Biochemist: The target is a multidrug resistance protein from Gammaproteobacteria: MKLNALVNLTTLKVTTAFIMTIAMSSALTACAPANEQQTDTQVVQTVKLSPVMTNAKQYTRTFPAEVAAVKTIDLSFEVSGRLINTKLQTGSVANEGEILAQIDPTLFKQRVQEAQTRLKQAARDLKRIEATAKNGLASQSQLDNAKTNFELAEIALSKAEQDLSYTSLSAPFNAQVSERLVENGNYVKAGDIIAKLQDVSLFYFNVNVPERLLSSYQQGSLVKTEAHIISAPEKKYELTYIEHATQPDPITQTYKVVFAAQVSDNSLTPGARAIVKVSLQDNANDDVMLIPFNALQGSNADGFHVWAYDKTNSTVQKRNVEVLKVDNNMAAIAQGLNKDDLVVAAGAPKMREGLAVKPYKAEL

The starting design is a 72-residue minibinder: SRLRSDNDVRFIDARLEDRRITARFRYRGMTITNNLPVNANIPGAEVRPRGDRYEVYVELAGERFRFVLRRQ

Predicted complex (target, then binder):
């Protein structure tokens, strides 16, 4: 599929707008009097409550990755000339704005100077003819000719200045030389590729991922992605997910996933071997609740239950539960509890439906 | 960004294959090849789909350039 371009050459100015809203909330400490009056003759049981805990956690996976450049440069001159300055050794890095190559500008500077002189002459001639025309002593044809000559001289100067500007090539971003095709002192023709470079400021990290993990990325389970180079593991790169392949590799049954990183310190080169570390949230166990073993009542034969605390009434209700696993300290509950529930941990054998209870408060 | 010389940046061609845009430009004697997904969101290399078009952003020498690409 070919794309037609509408080129809008727009210089975007980076606008930094800082709107700092200082919200001073005065927290009024409303001391509601904690007045628990015992006006009822009924004895209230003291119990120890435990919050229901979840088993949700984050975990990591690591993958080997291939580092690739996002941009490549085929370096050439728009004009012909002899190379006089180049730092195009294979493997070297040029920073943004650094001169990559230069041809001898002497002749081009002379052509600019000649065009400047011709423009000055045409400007003086135009002024003279304009003054003469105001006095009625020059024809419209003479004025038109002088104006045309001035405009032609302007164009010639602009062209000479453009050609001079083409004698130096500067790096548009941080780049590493991947291939050098010429030597200093060589004559080069306009359009001849003299070197190839690769962007070292923006990289792809290519990994192969099994389908199960790919589904987790698509469902928003991805928390963090970072990488390090095998030979220099202390340097970390924060990655952004970009895309993944639509079809798996037929041999490995894995999908190619592409991450990217922006790098500003020239610490990374294309072709490096990296380890990508992906942090995921495990949602498969998010439905599993954990309670202290002492809170669990009943048996396999009779069914299991807990006593859920009702904050509104300060009472307990029997809640039937489905138990997955029990150890000495904790019970894993598959159904019957929610993460905000409170259960009776101490005193549970003495509970009955709707019993009024008083939560025990530990001091410290 | 008013009138700028077209001799600084000139679009050559682009292809869209498999949700990736490979675009080539001429910049001051250099041919630059970008290979970007249609939803790229990297500082200095963005693509924004807009109906039947793609807005492609690239940063060169501290300046940000915008190209609008249409399907044929």
């Amino acid at each position: 599929m070919k794309l037609n371009a509408l080129v809008n050459l727009t210089t975007l100015k980076v606008t930094t707008a800082f709107i700092m809203t200082i919200a001073m909330s005065s927290a009024l400490t409303a001391c509601a009097p904690a007045n628990e009056q015992q006006t009822d003759t009924q004895v209230v049981q003291t119990v120890k409550l435990s919050p229901v805990m979840t088993n949700a956690k984050q975990y990591t996976r690591t993958f080997p990755a291939e580092v690739a450049a996002v941009k490549t440069i085929d370096l050439s001159f728009e004009v012909s000339g002899r190379l006089i300055n180049t730092k195009l050794q294979t493997g070297s890095v040029a920073n943004e704005g650094e001169i990559l190559a230069q041809i001898d500008p002497t002749l081009f500077k002379q052509r600019v100077q000649e065009a400047q002189t011709r423009l000055k002459q045409a400007a003086r001639d135009l002024k003279r003819i304009e003054a003469t025309a105001k006095n009625g002593l020059a024809s419209q044809s003479q004025l038109d000719n002088a104006k045309t000559n001035f405009e032609l001289a302007e164009i010639a100067l602009s062209k000479a200045e453009q050609d001079l500007s083409y004698t130096s090539l500067s790096a548009p971003f941080n780049a590493q030389v991947s291939e050098r095709l010429v030597e200093n002192g060589n004559y080069v023709k306009a359009g001849d590729i003299i070197a190839k470079l690769q962007d070292v400021s923006l990289f792809y990290f290519n990994v192969n991922v099994p389908e199960r993990l790919l589904s987790s990325y698509q469902q928003g389970s991805l928390v963090k992605t970072e990488a390090h180079i095998i030979s220099a593991p202390e340097k970390k790169y924060e990655l952004t997910y970009i895309e993944h392949a639509t079809q798996p590799d037929p041999i490995t049954q894995t999908y190619k996933v592409v991450f990217a990183a922006q790098v500003s310190d020239n610490s990374l080169t294309p072709g490096a071997r990296a380890i990508v570390k992906v942090s995921l949230q495990d949602n498969a166990n998010d439905d599993v609740m954990l309670i202290p073993f002492n809170a669990l009542q009943g048996s396999n034969a009779d069914g299991f239950h807990v006593w859920a605390y009702d904050k509104t009434n300060s009472t307990v209700q029997k809640r039937n539960v489905e138990v997955l696993k029990v150890d000495n300290n904790m019970a894993a509950i598959a159904q019957g509890l929610n993460k905000d529930d409170l259960v009776v941990a101490a005193g549970a054998p003495k509970m009955r439906e709707g019993l009024a209870v008083k939560p025990y408060k530990a001091e410290l | 960004s008013r009138l700028r010389s077209d001799n600084d940046v000139r679009f050559i061609d682009a292809r869209l294959e498999d949700r990736r845009i490979t675009a080539r430009f001429r910049y001051r004697g250099m041919t630059i090849t970008n290979n970007l997904p249609v939803n790229a969101n990297i500082p200095g290399a963005e693509v924004r789909p807009r109906g039947d078009r793609y807005e492609v952003y690239v940063e060169l020498a501290g300046e940000r350039f915008r190209f609008v690409l249409r399907r044929q």

Where does it sit?

Structural biologist: Its third strand pairs with the target backbone at Thr72 and Asp74. Nearby it meets target Pro172 and Phe173, and a second patch around Tyr204, Ile242 and Glu243. It also contacts the target's N-terminal segment. All structures and binding effects here are computed predictions, not laboratory measurements.

Biochemist: Each round builds on the best design so far, the template. First come Leu16Tyr and Leu60Met. Leu16 touches target Met1 and Leu3, while Leu60 rests on target Pro172 and Phe173. Should the variant keep, gain or lose binding?

Structural biologist: It is predicted to keep it, so the template stays. The pose shifts, Tyr16 has no stable partner, and Met60 lies against target Lys71. New contacts at binder Pro37 and Pro43 may offset the losses.

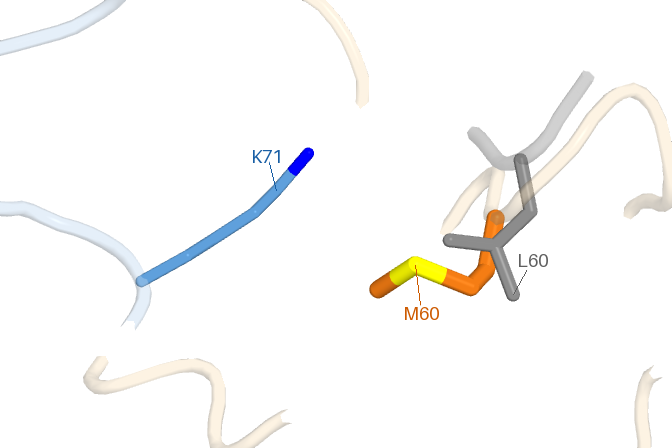
Leu60Met near target Lys71, with the old binder overlaid on the new pose, the old side chain gray, the new one orange and the target blue. Here and below, any dashes link polar atoms that lie close in one sampled model; the text counts only contacts that most of the models share.

Biochemist: Pro37 touches target Ile242 and Glu243, and Gly44 grazes target Lys71. How does Pro37Phe with Gly44Trp rank?

Structural biologist: Level with the template in predicted binding, so neither is kept. In a shifted pose, Phe37 adds target Tyr204 and Val258, and Trp44 covers target Val70, Lys71 and Leu202. Binder Ile42 loses packing, however, so the aromatic rings may simply trade one contact for another.

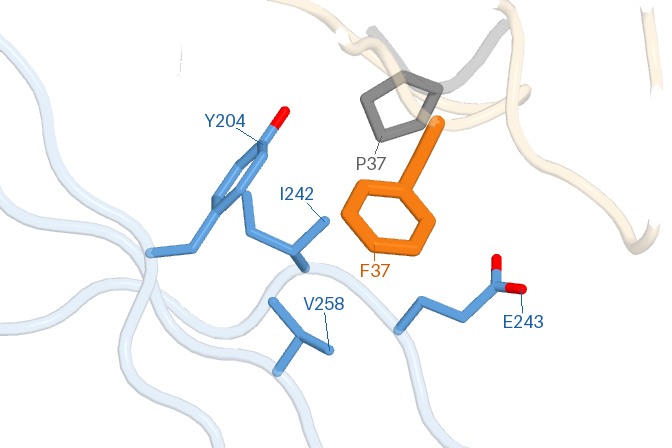
Pro37Phe beside target Tyr204, Ile242, Glu243 and Val258.

Biochemist: Ala14 packs against target Leu3 and pairs with its backbone, while Glu59 brushes target Lys71. Is Ala14Leu with Glu59Asp favorable?

Structural biologist: No, it is predicted to be unfavorable. Asp59 still brushes Lys71, but Leu14 makes no lasting contact, and binder Ile32 and Ile42 lose some packing. Those losses may explain the decline, though neither substitution can be blamed alone.

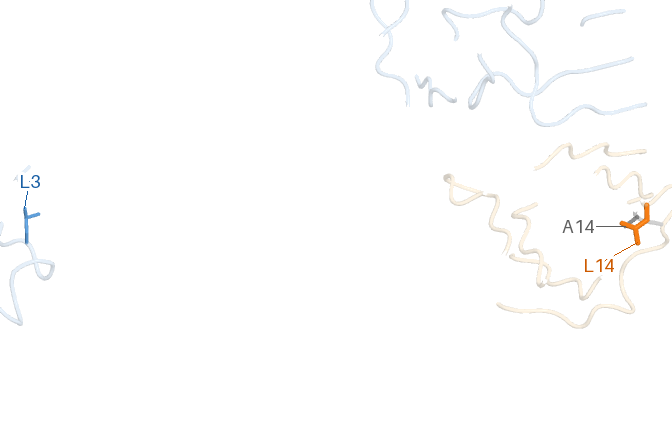
Ala14Leu beside target Leu3.

Biochemist: Binder Ser1 has no regular partner on the target. Would Ser1Glu raise or lower binding?

Structural biologist: Neither; predicted binding is about the same, and serine stays. Glu1 also makes no stable contact, which probably explains why this end of the binder tolerates a charge.

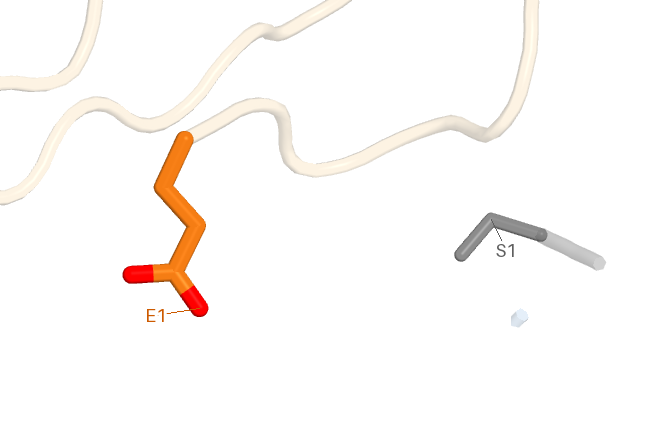
Ser1Glu, with the old binder overlaid on the new pose and no target residue close enough to draw.

Biochemist: Suppose Ala14Leu, at the contact with target Leu3, comes with Leu36Asp. Leu36, in the third strand, lightly touches target Val70 and Tyr204. Stronger or weaker?

Structural biologist: Far weaker in the predictions, with no reliable placement of the binder. Aspartate suits strands poorly and is costly to bury, so it might disturb the pairing strand, but there are no dependable contacts to confirm that.

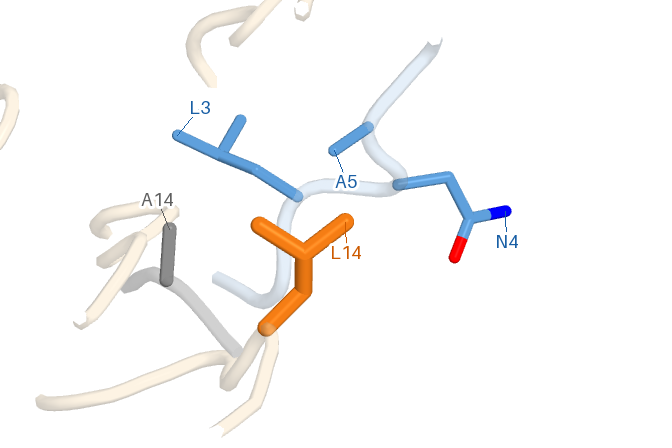
Ala14Leu near target Leu3, Asn4 and Ala5, with the variant overlaid on the template's pose.

Biochemist: At those same positions, does Ala14Ser with Leu36Arg bring stronger binding?

Structural biologist: No, predicted binding weakens, and the pose is again uncertain. Variants with either charge at position 36 fare poorly, suggesting a preference for a hydrophobic residue, although both also alter Ala14.

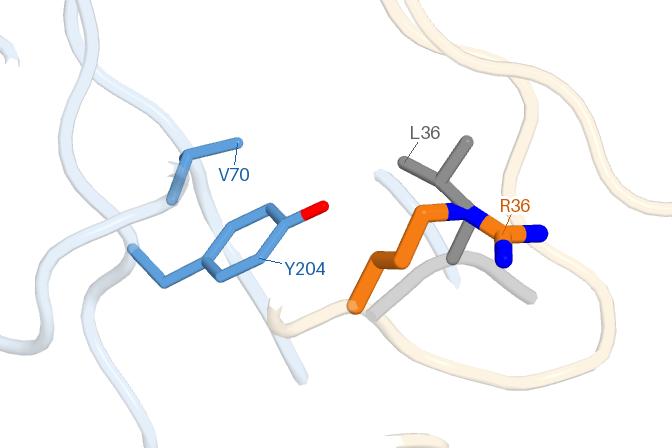
Leu36Arg beside target Val70 and Tyr204.

Biochemist: Asn34, in the third strand, lies against target Lys71, while binder loop residue Asn41 has no settled contact. Should Asn34Tyr with Asn41Ser keep, gain or lose binding?

Structural biologist: It is expected to gain binding, and becomes the template. Tyr34 still meets Lys71, and Ser41 remains free. The pose shifts, giving binder Arg19 a salt bridge to target Glu243 and putting binder Arg20 near target Lys256. The ring may offer the hydrocarbon stem of Lys71 a broader surface, but the two substitutions cannot be separated.

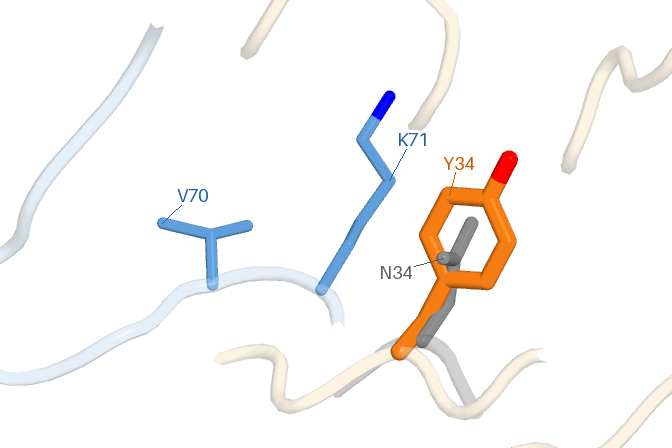
Asn34Tyr beside target Val70 and Lys71.

Biochemist: Besides that salt bridge, Arg19 touches target Ala245, and binder Pro43 skims target Leu202 and Gln262. Where does Arg19Gln with Pro43Leu rank?

Structural biologist: Far below the template in predicted binding. Gln19 loses both contacts, and Leu43 only grazes Gln262. Hydrogen bonds from binder Gly29 to target Ser76 and binder Asn35 to target Tyr204 also disappear. Losing the charge pair is a plausible cause, though replacing proline may also loosen its loop.

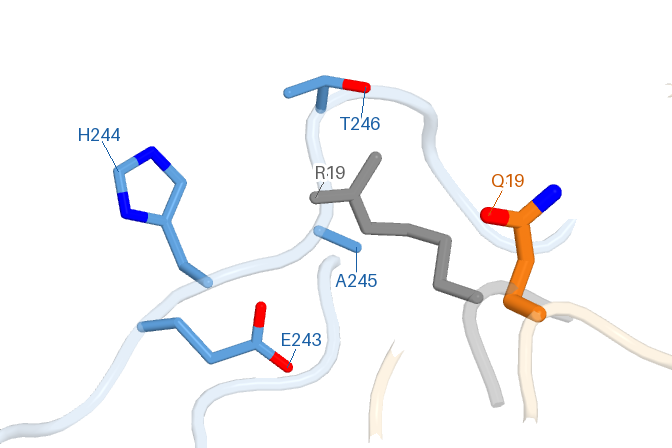
Arg19Gln beside target Glu243, His244, Ala245 and Thr246.

Biochemist: Arg20 sits near the like charge of target Lys256, and binder Asn39 touches target Glu243. Is Arg20Ile with Asn39Arg a favorable change?

Structural biologist: Yes, the prediction is favorable, and both join the template. Ile20 has no persistent target contact, while Arg39 lies against Glu243. The pair plausibly relieves repulsion and moves positive charge toward an acidic residue, though either effect could dominate.

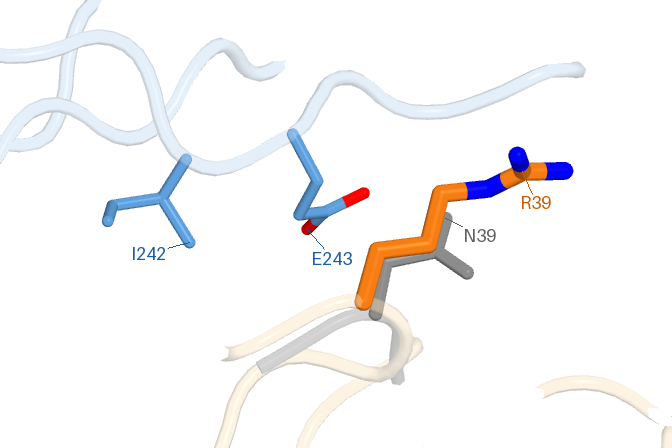
Asn39Arg beside target Ile242 and Glu243.

Biochemist: The binder's own Leu3 now rests on target Glu161. Would Leu3Gln raise or lower binding?

Structural biologist: Neither, according to the prediction, so leucine stays. Gln3 merely brushes target Ser158, suggesting that the leucine contact contributes little.

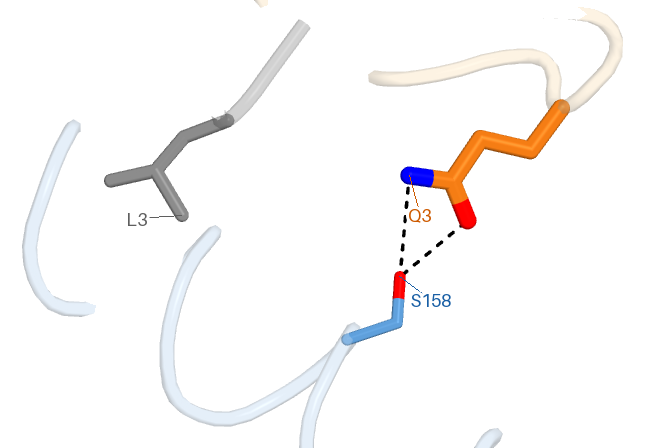
Leu3Gln near target Ser158, with the old binder overlaid on the new pose.

Biochemist: In the third strand, Met30 nestles against target Ile73, Leu75 and Pro172, and Thr33 pairs with the backbone of target Thr72. Would Met30Tyr with Thr33Glu make a stronger or weaker binder?

Structural biologist: Weaker, as modelled. Tyr30 keeps those neighbors and hydrogen-bonds to the backbone of target Ser170, while Glu33 keeps the pairing. But binder Ile32 loses target Pro172 and Phe173. The rigid ring may crowd a patch that flexible methionine fits, or the strand may miss threonine, which favors an extended backbone.

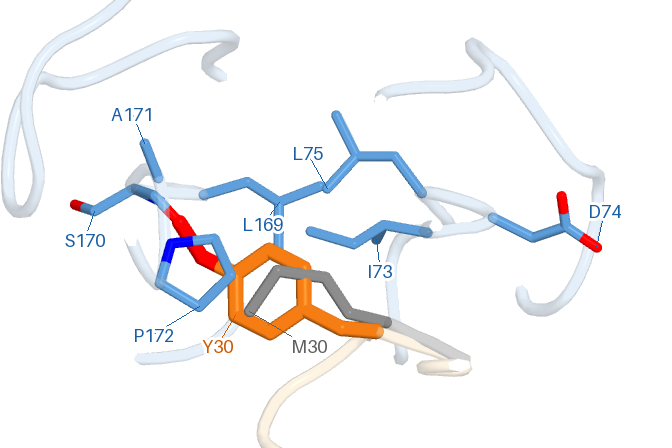
Met30Tyr among target Ile73, Leu75, Ser170 and Pro172.

Biochemist: Arg28 hydrogen-bonds to the backbone of target Ser165, and Ser41 now grazes target Ile242. Does Arg28Gln with Ser41Thr strengthen binding?

Structural biologist: No, predicted binding matches the template, which stays. Gln28 gives up that bond and skims target Leu169, while Thr41 still grazes Ile242. Binder Arg39 gains a salt bridge to target Glu243 and a hydrogen bond to the His244 backbone, perhaps compensating.

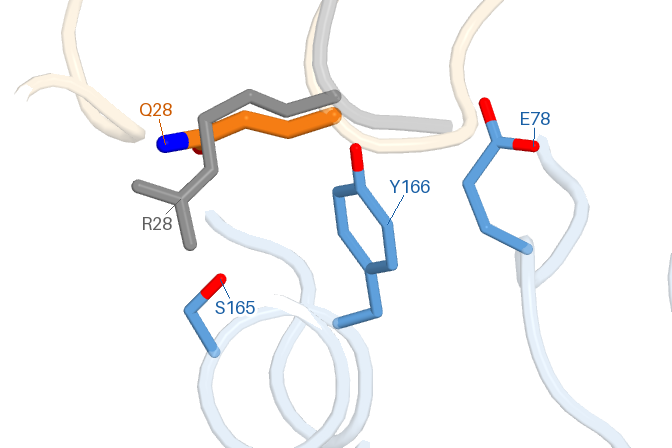
Arg28Gln near target Glu78, Ser165 and Tyr166.

Biochemist: Binder loop residue Ala61 has no stable target contact in this template. Should Ala61Leu keep, gain or lose binding?

Structural biologist: It is predicted to gain binding, and is carried forward. Leu61 reaches target Pro172, although binder Ile32 loses that contact. Binder Tyr34 and Pro43 also settle against target Val70 and Leu202, respectively. This substitution stands alone, so it earns the credit, probably because a longer hydrophobic side chain can cover the proline ring.

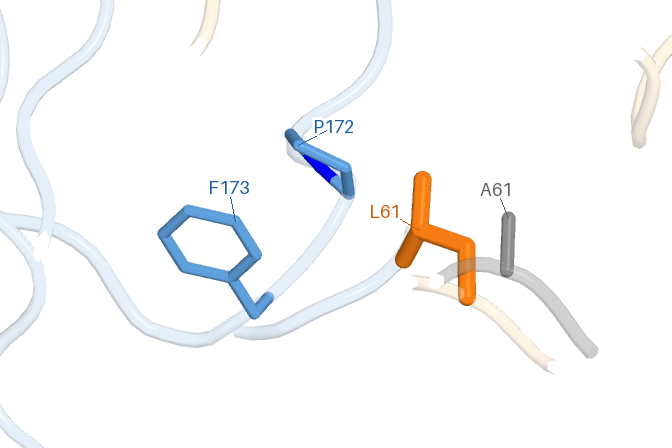
Ala61Leu beside target Pro172 and Phe173.

Biochemist: Ser1 now brushes target Ser158, and the backbone of Gly29 hydrogen-bonds to target Ser76 and Glu78. How does Ser1Met with Gly29Leu rank?

Structural biologist: Below the template in predicted binding. Binder Met1 finds no partner. Leu29 keeps the backbone pairing with Ser76 and touches target Glu78, Tyr166 and Leu169, but the position's other hydrogen bonds vanish, as does the bond from binder Arg28 to target Ser165. Glycine probably permits a turn that leucine strains, though its effect is not isolated.

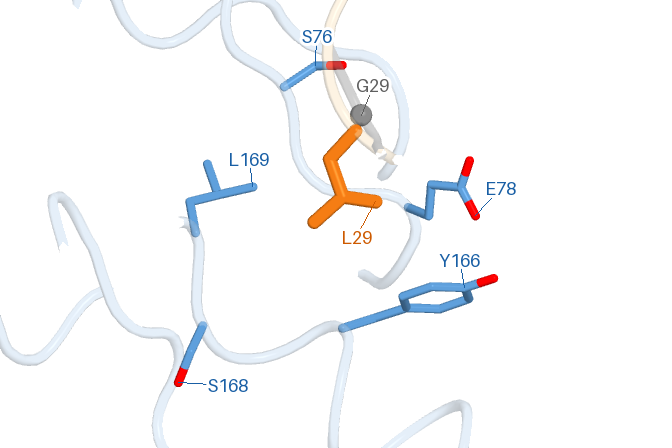
Gly29Leu among target Ser76, Glu78, Tyr166, Ser168 and Leu169.

Biochemist: Pro37 now sits against target Tyr204, Ile242 and Glu243. Is Pro37Glu favorable?

Structural biologist: No, it is computed to be unfavorable. Glu37 forms a salt bridge with target Lys256 and touches Tyr204, Ile242 and Val258. But the pose shifts, separating binder Tyr34 from target Val70 and binder Ile42 from target Ile242. Since the earlier phenylalanine variant holds level, the likely problem is placing a charge on a largely hydrophobic patch.

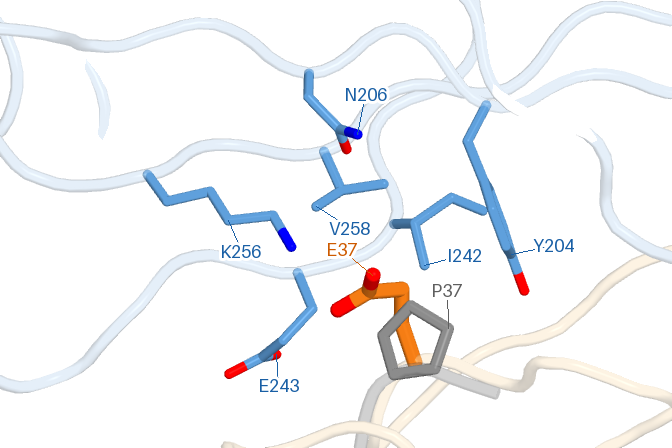
Pro37Glu among target Tyr204, Ile242, Glu243, Lys256 and Val258.

Biochemist: Tyr34 covers target Val70 and Lys71, and Leu61 covers target Pro172. Is the result of Tyr34Phe with Leu61Ala stronger or weaker?

Structural biologist: It is expected to be weaker. Phe34 retains only Lys71, and Ala61 no longer reaches the target. Undoing the helpful leucine could account for this, so the value of tyrosine's hydroxyl remains uncertain.

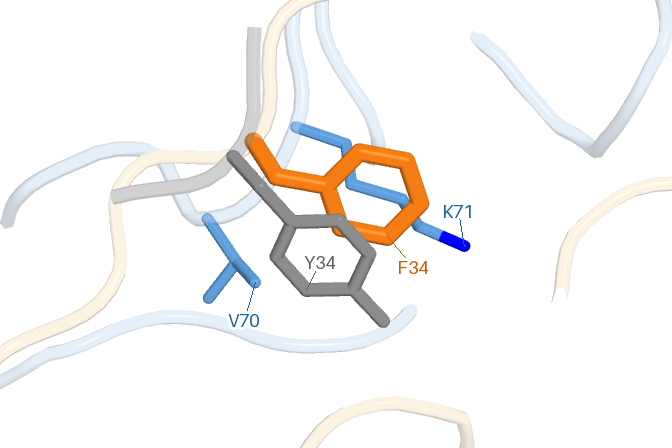
Tyr34Phe beside target Val70 and Lys71.

Biochemist: The backbone of Asn35 hydrogen-bonds to target Val70 and Tyr204, and Leu61 rests on target Pro172. Would Asn35Thr with Leu61Ile be stronger or weaker?

Structural biologist: Neither; predicted binding is comparable, and the template stays. Thr35 preserves both bonds and adds packing against Tyr204, while Ile61 still reaches Pro172. Both positions seem to tolerate replacements that do the same job.

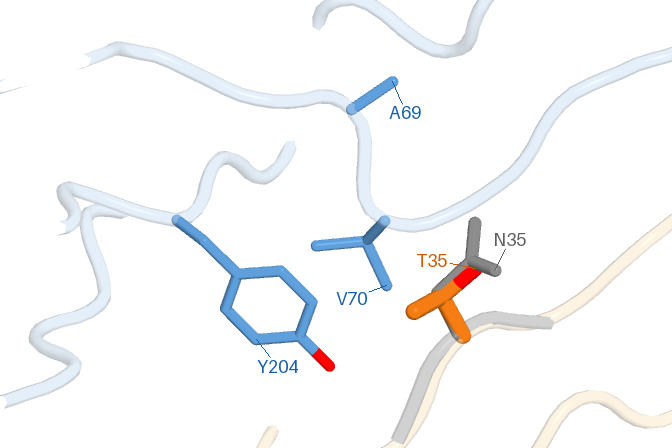
Asn35Thr beside target Ala69, Val70 and Tyr204.

Biochemist: Which design is best overall?

Structural biologist: The one carrying Arg20Ile, Asn34Tyr, Asn39Arg, Asn41Ser and Ala61Leu: SRLRSDNDVRFIDARLEDRIITARFRYRGMTITYNLPVRASIPGAEVRPRGDRYEVYVELLGERFRFVLRRQ

It is predicted to bind far better than the starting design. Its interface is confidently modelled and no longer includes the target's N-terminal segment.

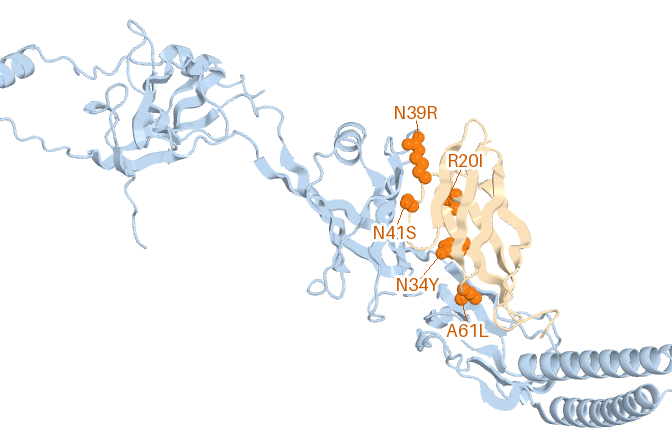
The whole final complex, with the target pale blue, the binder pale orange and side chains that differ from the start as orange spheres.

Biochemist: What does this target want from a binder?

Structural biologist: The predictions favor backbone pairing of binder residues 29, 31, 33 and 35 with target Ser76, Asp74, Thr72 and Val70, with glycine leading into the strand.

Around that pairing, they favor hydrophobic packing. Binder Met30, Ile32 and a leucine or isoleucine at 61 cover the patch of target Ile73, Leu75, Pro172 and Phe173. Binder Tyr34 lies over target Val70 and Lys71, while binder Pro37, Ile42 and Pro43 cover the surface around target Leu202, Tyr204 and Ile242. At the edges, they favor binder arginines at 19 and 39 near target Glu243 and at 26 near target Glu78, with a neutral residue at 20.

They argue against charge at binder position 36, glutamate at 37, leucine at 29, tyrosine at 30 and alanine at 61, although the evidence at 29, 30 and 36 comes from paired substitutions. Above all, they favor added contacts that leave the surrounding packing and hydrogen bonds largely intact.